# Mutating a nanobody against Dscam2

The target is the Down syndrome cell adhesion molecule-like protein Dscam2, from Entelegynae.

Target sequence: MLLRGPKFTLEPPPKVQFSNSSGTAIPCAADGRPTPVITWMKNEGQVIQDILGLRHVRHDGSLVFSPFSPDEYRADIHAATYRCIATNSVGAIASRDINVRASK

Starting nanobody, numbered sequentially rather than by an antibody scheme: EVQLVESGGGLVKPGGSLRLSCAASGFTFSYSYFAWFRQAPGKEREFVSKIFFANITYYADSVKGRFTISRDNAKNSLYLQMNSLRAEDTAVYYCARADIRKGDELDIWGQGTLVTVSS

Here is the predicted structure of the unmutated complex.
């Protein structure tokens, strides 16, 4: 069985907007052999951390923004550029930049 | 200037341990993933270990369970802890990096540090 580097099967769009009342989920998926692991980075290449009640990565690789009240808005979360990264033993690939903007 | 500088090589007895360091300068560490390679005299350069984002790691079969790769983004440093060393681990060890924004090719290499395992 041959190894194969990651290739996106579902690459996120370059712009995502959502309202504070709805939140959103941004899917990202890739195939490869072995099956790639999905991680997310923002802006200057920071691997993102889950933030309770605001942002987390779902087991299927999606980046999820929870609904939030206007006083919970954070520009470093809700007005930032993100990338999805797919990694396996052969290599790693990055998605296009995803400009995320939430309304307050 | 973009540089990788290895250190920590030396002479060690079989069964011993060494910790290699790789100091990076001239670029942001956070967009990079890293690998260690080694080259013994008269042999082709071979893969040892690599470390990706979120500390996802891979090892050559010959070093699994004995070597541990790690990274410290705050210190711009990459490490290789080598335990239970054997004579066949004798080689020049190189660190290398790829920038995720430029694709997956290892484009920056250090000068190497010599590890000699002998009694």
């Amino acid at each position: 069985m041959l190894l194969r580097g990651p290739k996106f099967t579902l690459e996120p769009p370059p712009k995502v907007q959502f309202s504070n009342s709805s939140g959103t989920a941004i899917p990202c998926a890739a195939d490869g052999r072995p099956t790639p692991v999905i991680t997310w980075m923002k802006n200057e290449g920071q691997v993102i951390q889950d933030i309770l009640g605001l942002r987390h990565v779902r087991h299927d690789g999606s980046l999820v923004f929870s609904p939030f009240s206007p006083d919970e808005y954070r520009a470093d979360i809700h007005a930032a550029t993100y990338r999805c990264i797919a990694t396996n033993s052969v290599g790693a690939i990055a998605s296009r930049d995803i400009n995320v903007r939430a309304s307050k | 200037e973009v540089q990788l500088v290895e250190s920590g090589g030396g002479l060690v007895k079989p069964g011993g341990s060494l910790r290699l360091s790789c100091a990076a300068s001239g670029f942001t560490f956070s967009y990079s993933y890293f690998a260690w390679f080694r080259q013994a005299p008269g042999k082709e350069r071979e893969f040892v270990s690599k470390i990706f984002f979120a500390n996802i790691t891979y090892y050559a079969d010959s070093v699994k369970g004995r070597f541990t790769i790690s990274r410290d983004n705050a210190k711009n440093s990459l490490y290789l802890q080598m335990n239970s060393l054997r004579a066949e681990d004798t080689a020049v060890y190189y660190c290398a990096r790829a920038d995720i924004r430029k694709g997956d090719e290892l484009d920056i290499w250090g000068q190497g540090t010599l590890v000699t395992v002998s009694s």

All structures and outcomes here are computed predictions, and none has been measured in an experiment.

## Candidate 1

The starting nanobody serves as the template, the best design so far. Its Ile56, in CDR2, rests against target Val37 and Thr87. Is isoleucine 56 to asparagine a good or bad idea for binding?

A bad idea: predicted binding drops, and the template stays. The candidate cannot be placed reliably on the target, but a polar amide probably suits valine and threonine's methyl group less well than a hydrocarbon does.

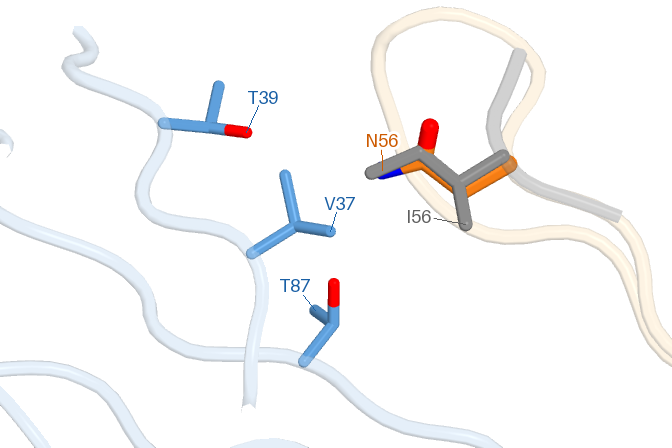
Isoleucine 56 to asparagine beside target Val37, Thr39 and Thr87, with the old side chain gray, the new one orange and target residues blue. Dashes in these pictures mark polar contacts in a single prediction; the discussion ignores those that don't recur across predictions.

## Candidate 2

Lys50 in CDR2 hydrogen-bonds to the backbone of target Ser89 and Val90, while Ile100 in CDR3 covers target Ile85, Ala92, Ile93 and Ala94. What would you expect from lysine 50 to alanine with isoleucine 100 to threonine?

Expect much weaker binding; neither mutation is kept. No dependable binding geometry emerges. Alanine has no side-chain hydrogen-bond donor and threonine offers less nonpolar surface, so either or both could be responsible.

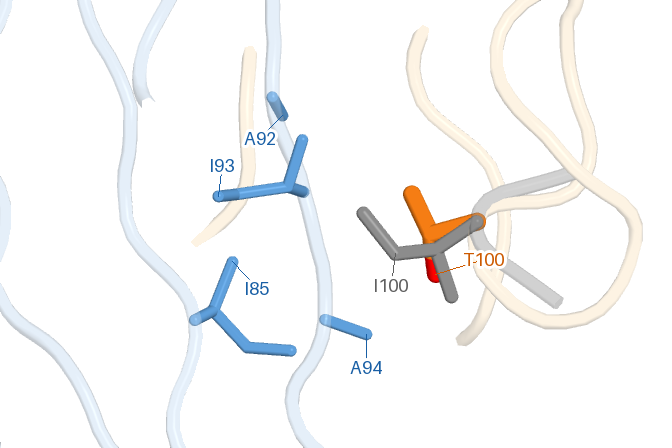
Isoleucine 100 to threonine, laid onto the template's pose, with target Ile85, Ala92, Ile93 and Ala94.

## Candidate 3

Tyr31 in CDR1 lies against target Glu44 and Gly45 and hydrogen-bonds to the backbone of target Asn43. What is your verdict on tyrosine 31 to serine: tighter, looser or the same?

Looser, by prediction, so Tyr31 stays. The new contacts are uncertain, but serine keeps a hydroxyl while giving up the ring, which suggests that reach and surface matter here.

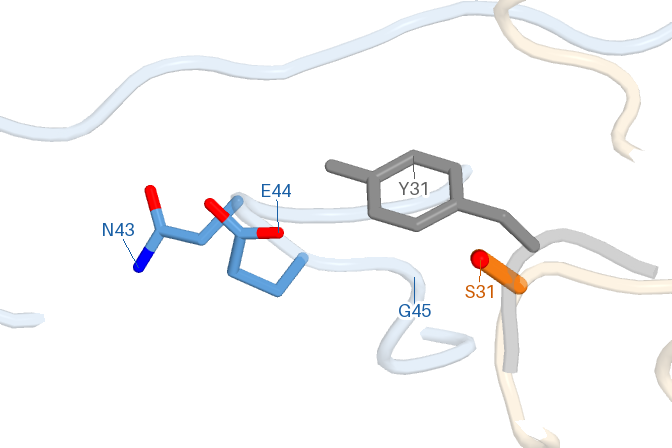
Tyrosine 31 to serine, with target Asn43, Glu44 and Gly45.

## Candidate 4

Tyr33 in CDR1 makes no consistent contact with the target. Would tyrosine 33 to methionine count as affinity-maturing?

No, it erodes predicted affinity and is dropped. The modelled complex is unreliable, and contacts do not explain the loss. An aromatic ring here may support the nanobody's binding loops.

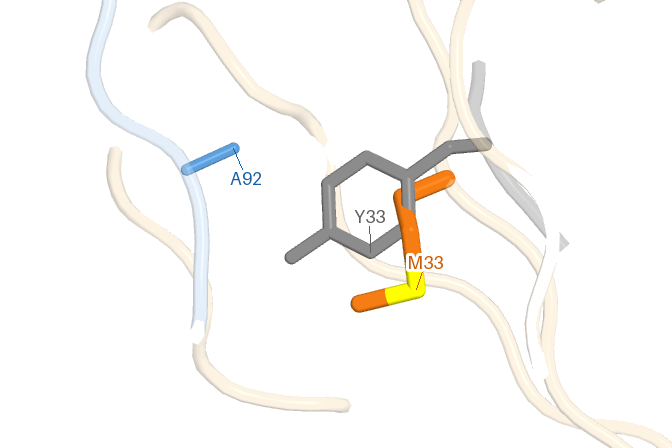
Tyrosine 33 to methionine, with target Ala92.

## Candidate 5

In CDR2, Ile56 touches target Val37 and Thr87, while Tyr58 lies on target Asn88 and Ser89 and hydrogen-bonds to the latter's backbone. What does isoleucine 56 to valine with tyrosine 58 to arginine do to the interaction?

The pair loosens the modelled interaction and is discarded. With no trustworthy pose, the cause is open: valine may fall short of its partners, or flexible arginine may be a poor substitute for a ring and hydroxyl.

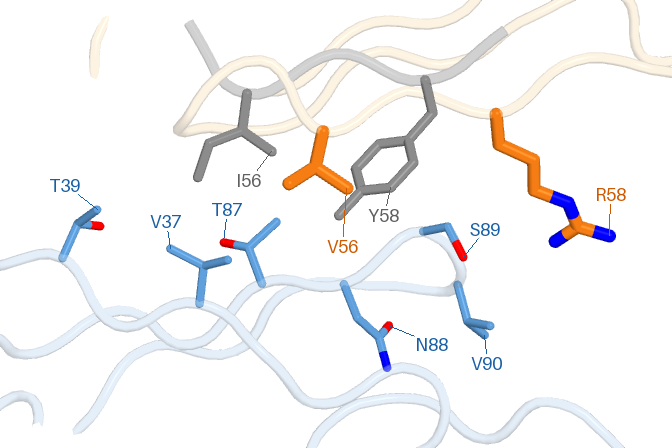
Isoleucine 56 to valine and tyrosine 58 to arginine, with target Val37, Thr87, Asn88 and Ser89.

## Candidate 6

The binder's Tyr31 meets the target along Asn43, Glu44 and Gly45, where a loop runs into a strand. Does tyrosine 31 to tryptophan make the nanobody stick better?

Yes, predicted binding improves greatly, and this candidate becomes the template. Trp31 still lies against target Asn43 and Gly45 but also reaches the strand residues Met41 and Arg83. The larger indole probably bridges a surface that tyrosine cannot span, and both methionine and arginine are favorable partners for aromatic rings.

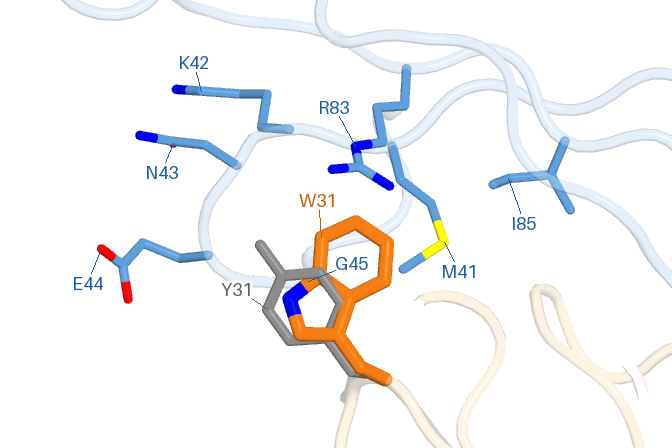
Tyrosine 31 to tryptophan, with target Met41 through Gly45, Arg83 and Ile85.

## Candidate 7

The binder's Tyr33 still has no regular partner on the target. Is tyrosine 33 to tryptophan a good or bad idea?

A good idea: predicted affinity rises, and Trp33 joins Trp31 in the template. It makes no lasting target contact either, so the gain has no direct explanation. Given methionine's poorer showing, a large aromatic group may help brace the neighboring loops.

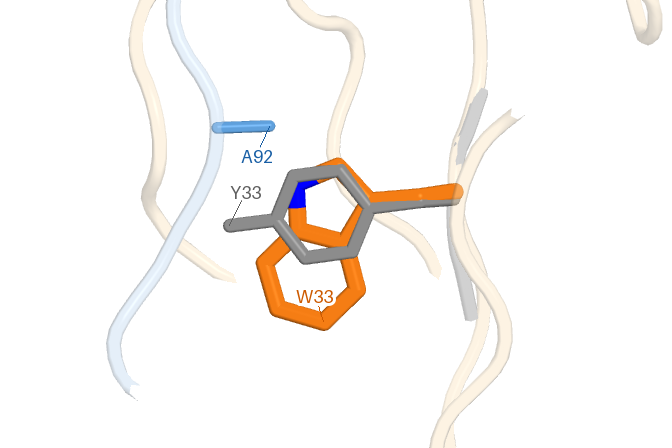
Tyrosine 33 to tryptophan, with target Ala92.

## Candidate 8

The binder's Tyr58 engages target Asn88 and Ser89, and its Ile100 sits on target Ile85 and Ala92 through Ala94. What would you expect from tyrosine 58 to leucine with isoleucine 100 to methionine?

Expect weaker binding, so the template is unchanged. Leu58 touches only target Ser89, without the hydrogen bond. Met100 keeps target Ala92 and Ile93 and bonds backbone to backbone with Ala94, but misses Ile85. Binder Ile56 also loses target Val37. These losses seem to outweigh new contacts made by the binder's Trp31 and Trp33, though neither mutation is isolated.

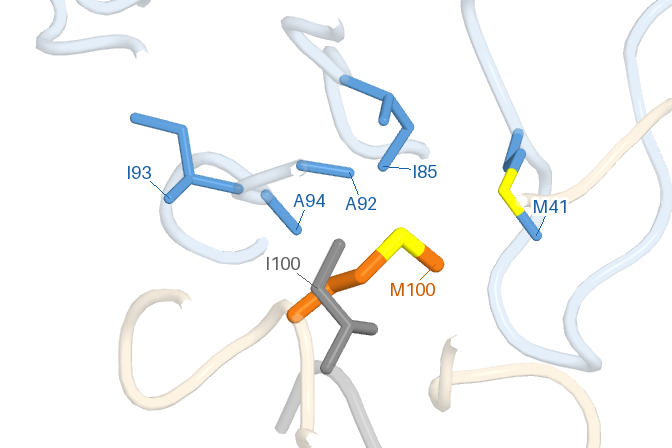
Isoleucine 100 to methionine, with target Met41, Ile85 and Ala92 through Ala94.

## Candidate 9

The binder's Ile56 spans the target strand residues Val37 and Thr87. Is binding tighter, looser or the same after isoleucine 56 to arginine?

Looser, as computed, and Ile56 remains. Arg56 keeps target Val37 but gives up Thr87. A long, charged side chain probably fits this small patch less snugly than a compact, branched one.

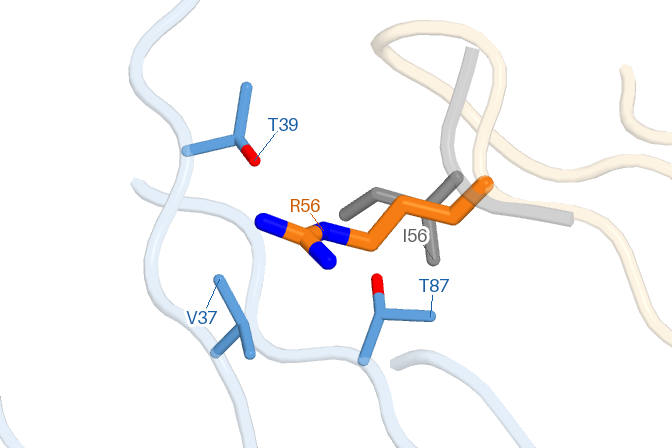
Isoleucine 56 to arginine, with target Val37, Thr39 and Thr87.

## Candidate 10

Trp31 in CDR1 contacts target Met41, Asn43, Gly45 and Arg83. Would tryptophan 31 to tyrosine mature affinity now that the binder carries Trp33?

No, predicted affinity falls, and Trp31 is retained. Tyr31 returns to target Asn43 through Gly45 and hydrogen-bonds to the Asn43 backbone, but leaves Met41 and Arg83. This supports the inference that reaching those strand residues is tryptophan's advantage.

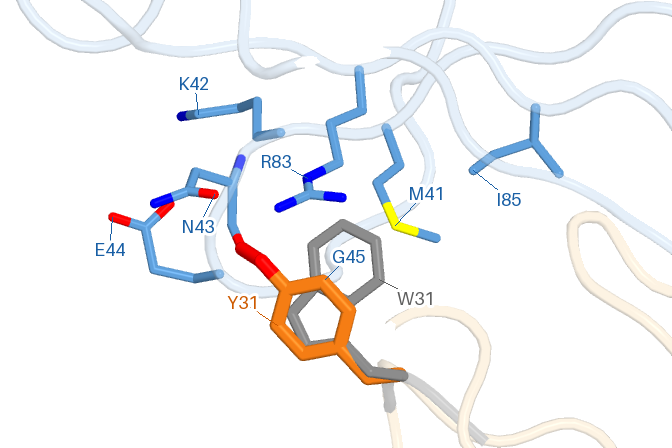
Tryptophan 31 to tyrosine, with target Met41 through Gly45, Arg83 and Ile85.

## Candidate 11

The binder's Trp31 reaches target Met41 and Arg83, while its Ile100 covers the nonpolar patch around target Ile85 and Ile93. What does tryptophan 31 to leucine with isoleucine 100 to lysine do to the interaction?

The predicted interaction loosens sharply, and both are dropped. Leu31 touches only target Arg83, and Lys100 brings a positive charge near that same arginine. The nanobody shifts, drawing its Trp33 onto target Gly91 and Ala92 but pulling its Ile56 off Val37 and Thr87. Lost packing and charge repulsion plausibly both contribute.

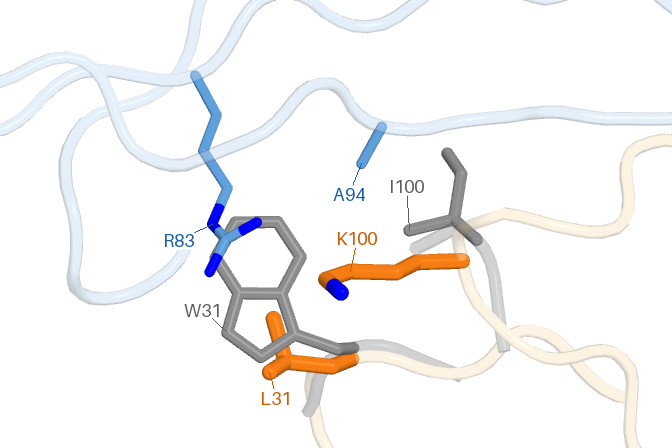
Tryptophan 31 to leucine and isoleucine 100 to lysine, with the old binder laid onto the new pose beside target Arg83 and Ala94.

## Candidate 12

Ile56 in CDR2 leans on target Val37 and Thr87, whereas Ala98 in CDR3 has no stable target contact. Does isoleucine 56 to arginine with alanine 98 to glycine help the nanobody stick?

No, predicted binding is much worse, and the template stands. The pose is too uncertain to read. Because Arg56 alone costs less, glycine appears to add harm, perhaps by making CDR3 more flexible.

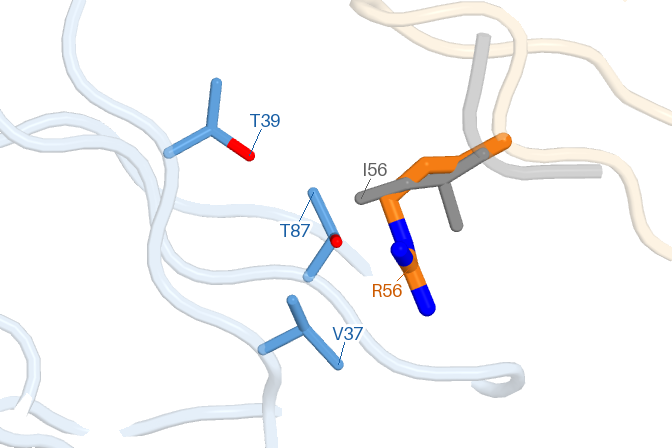
Isoleucine 56 to arginine, shown with target Val37, Thr39 and Thr87.

## Candidate 13

The binder's Ile56 presents a branched hydrocarbon to target Val37 and Thr87. Is isoleucine 56 to phenylalanine a good or bad idea?

A bad idea: computed binding drops, so isoleucine stays. Phe56 keeps both partners and adds target Thr39, so the contacts alone do not explain the result. With asparagine and arginine also faring worse, isoleucine's shape may matter as much as its nonpolar character.

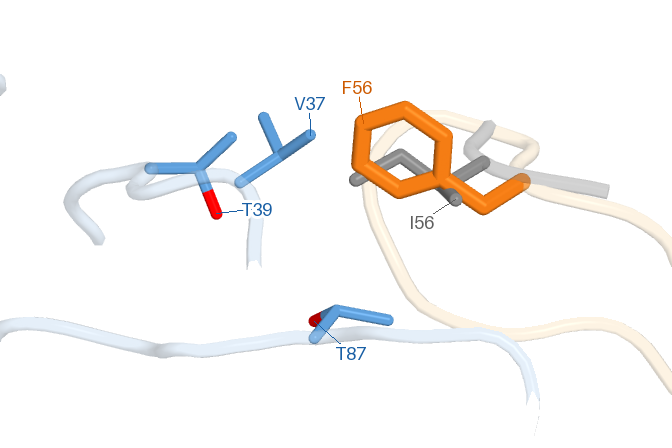
Isoleucine 56 to phenylalanine, with target Val37, Thr39 and Thr87.

## Candidate 14

Trp31 in CDR1 covers target Met41, Asn43, Gly45 and Arg83. Asp104 in CDR3 touches target Gly91 and hydrogen-bonds to the backbone of Ala92. What would you expect from tryptophan 31 to leucine with aspartate 104 to tryptophan?

Expect weaker binding; neither is carried forward. Leu31 retains only target Met41. Trp104 meets target Gly5, Pro6, Val90 and Gly91 but lacks the hydrogen bond. Elsewhere in the binder, Phe53 gains contacts while Ser30, Ile56 and Ile100 lose some. The added bulk apparently fails to repay these losses, although the blame cannot be divided.

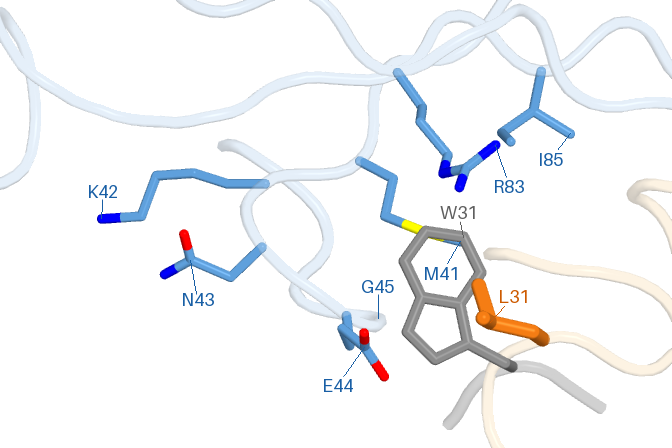
Tryptophan 31 to leucine, with target Met41 through Gly45, Arg83 and Ile85.

## Candidate 15

Phe52 in CDR2 lies over target Thr87, Gly91 and Ala92. What is your verdict on phenylalanine 52 to serine: tighter, looser or the same?

Far looser in the prediction, so Phe52 is kept. No credible pose is found. Glycine and alanine leave a shallow surface that a flat ring can cover, and serine is probably too small and polar to do so.

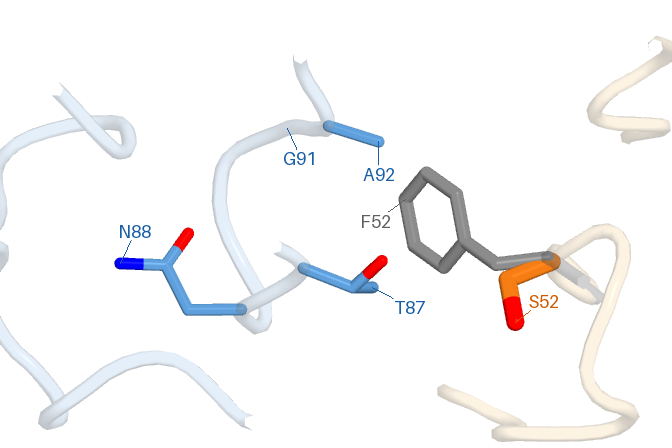
Phenylalanine 52 to serine, with target Thr87, Asn88, Gly91 and Ala92.

## Candidate 16

Lys102 in CDR3 has no persistent contact with the target. Would lysine 102 to arginine be an affinity-maturing mutation?

No, predicted affinity stays about flat, and the template keeps lysine. Arg102 finds no regular partner either. Exchanging positive side chains away from the target presumably changes little.

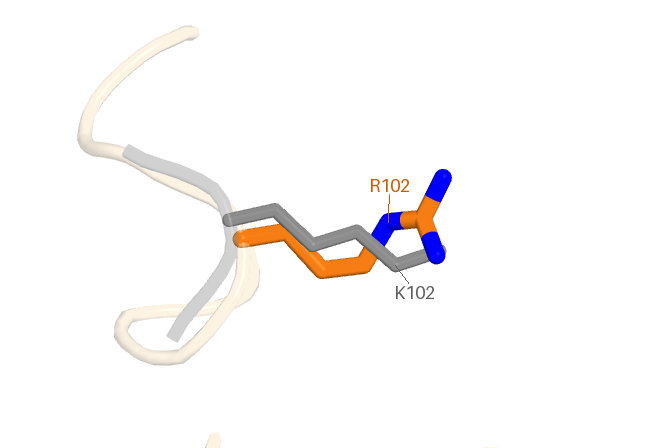
Lysine 102 to arginine, with no target residue near enough to be drawn.

## Candidate 17

Thr57 in CDR2 makes no sustained target contact, and Arg101 in CDR3 only grazes target Arg83. What does threonine 57 to isoleucine with arginine 101 to phenylalanine do to the interaction?

The pair tightens the predicted interaction, and both enter the template. Phe101 settles against target Arg83 and Ala94, binder Phe53 gains target Ala92, and Ile57 remains without a steady partner. Replacing a like charge with a ring beside the target's arginine is a plausible reason, but neither mutation is tried alone, so Ile57 may also contribute.

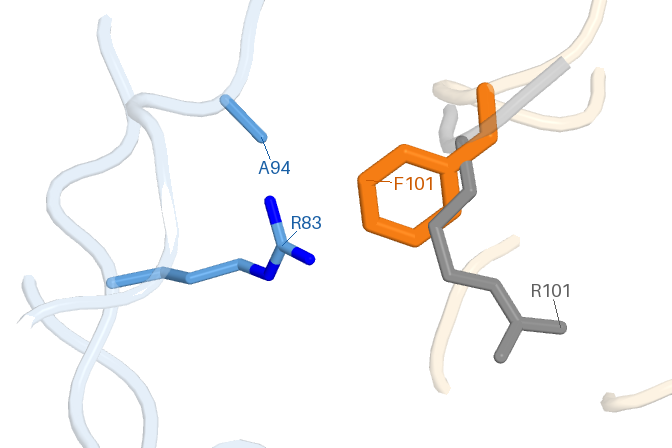
Arginine 101 to phenylalanine, with target Arg83 and Ala94.

## Candidate 18

The binder's Tyr58 rests on target Asn88 and Ser89, and its Asp104 on target Ala92, each hydrogen-bonding to the target's backbone. Does tyrosine 58 to alanine with aspartate 104 to glutamine make the nanobody stick better?

No, predicted binding becomes much worse, and both are rejected. Ala58 loses hold of the target, while Gln104 keeps the hydrogen bond to Ala92 but not the packing. Binder Phe52 trades target Ala92 for Ser89 and Val90. Losing the tyrosine may be costly, though the pairing leaves its share unknown.

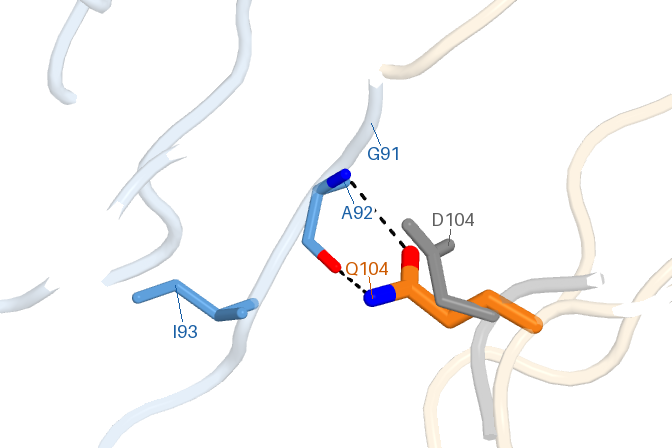
Aspartate 104 to glutamine, with target Gly91, Ala92 and Ile93.

## The resulting design

Candidate 17 is the best overall, with far better predicted binding than the start. It carries tyrosine 31 to tryptophan, tyrosine 33 to tryptophan, threonine 57 to isoleucine and arginine 101 to phenylalanine, and its interface is modelled with confidence.

Final sequence: EVQLVESGGGLVKPGGSLRLSCAASGFTFSWSWFAWFRQAPGKEREFVSKIFFANIIYYADSVKGRFTISRDNAKNSLYLQMNSLRAEDTAVYYCARADIFKGDELDIWGQGTLVTVSS

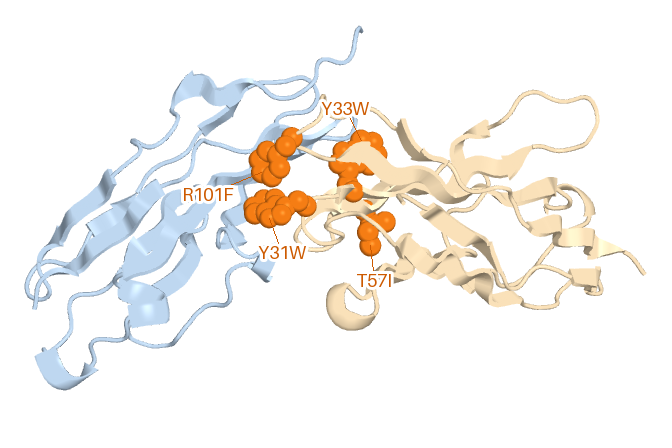
The whole final complex, with the target pale blue, the binder pale orange and side chains that differ from the start as orange spheres.

## What this target wants from a binder

The predictions favor aromatic and branched nonpolar side chains across the target's strands. Binder position 31 does best with tryptophan, which reaches target Met41 and Arg83, and position 52 with a ring over target Thr87, Gly91 and Ala92. Isoleucine suits position 56, against target Val37 and Thr87. It also appears to suit position 100, against target Ile85 and Ala92 through Ala94, although that evidence comes from paired mutations.

Around this packing, the favored design keeps hydrogen bonds from binder Lys50 and Tyr58 to the backbone of target Ser89, and from binder Asp104 to that of target Ala92. The predictions also favor tryptophan at binder position 33, perhaps as indirect support, and binder Phe101 beside target Arg83, at least together with Ile57.

They disfavor small polar replacements for the rings at binder positions 31 and 52, and polar, charged or bulkier residues at 56. Paired mutations further caution against positive charge near target Arg83, removing the binder's Tyr58, and glycine at binder position 98. Extra contacts alone do not ensure better predicted binding.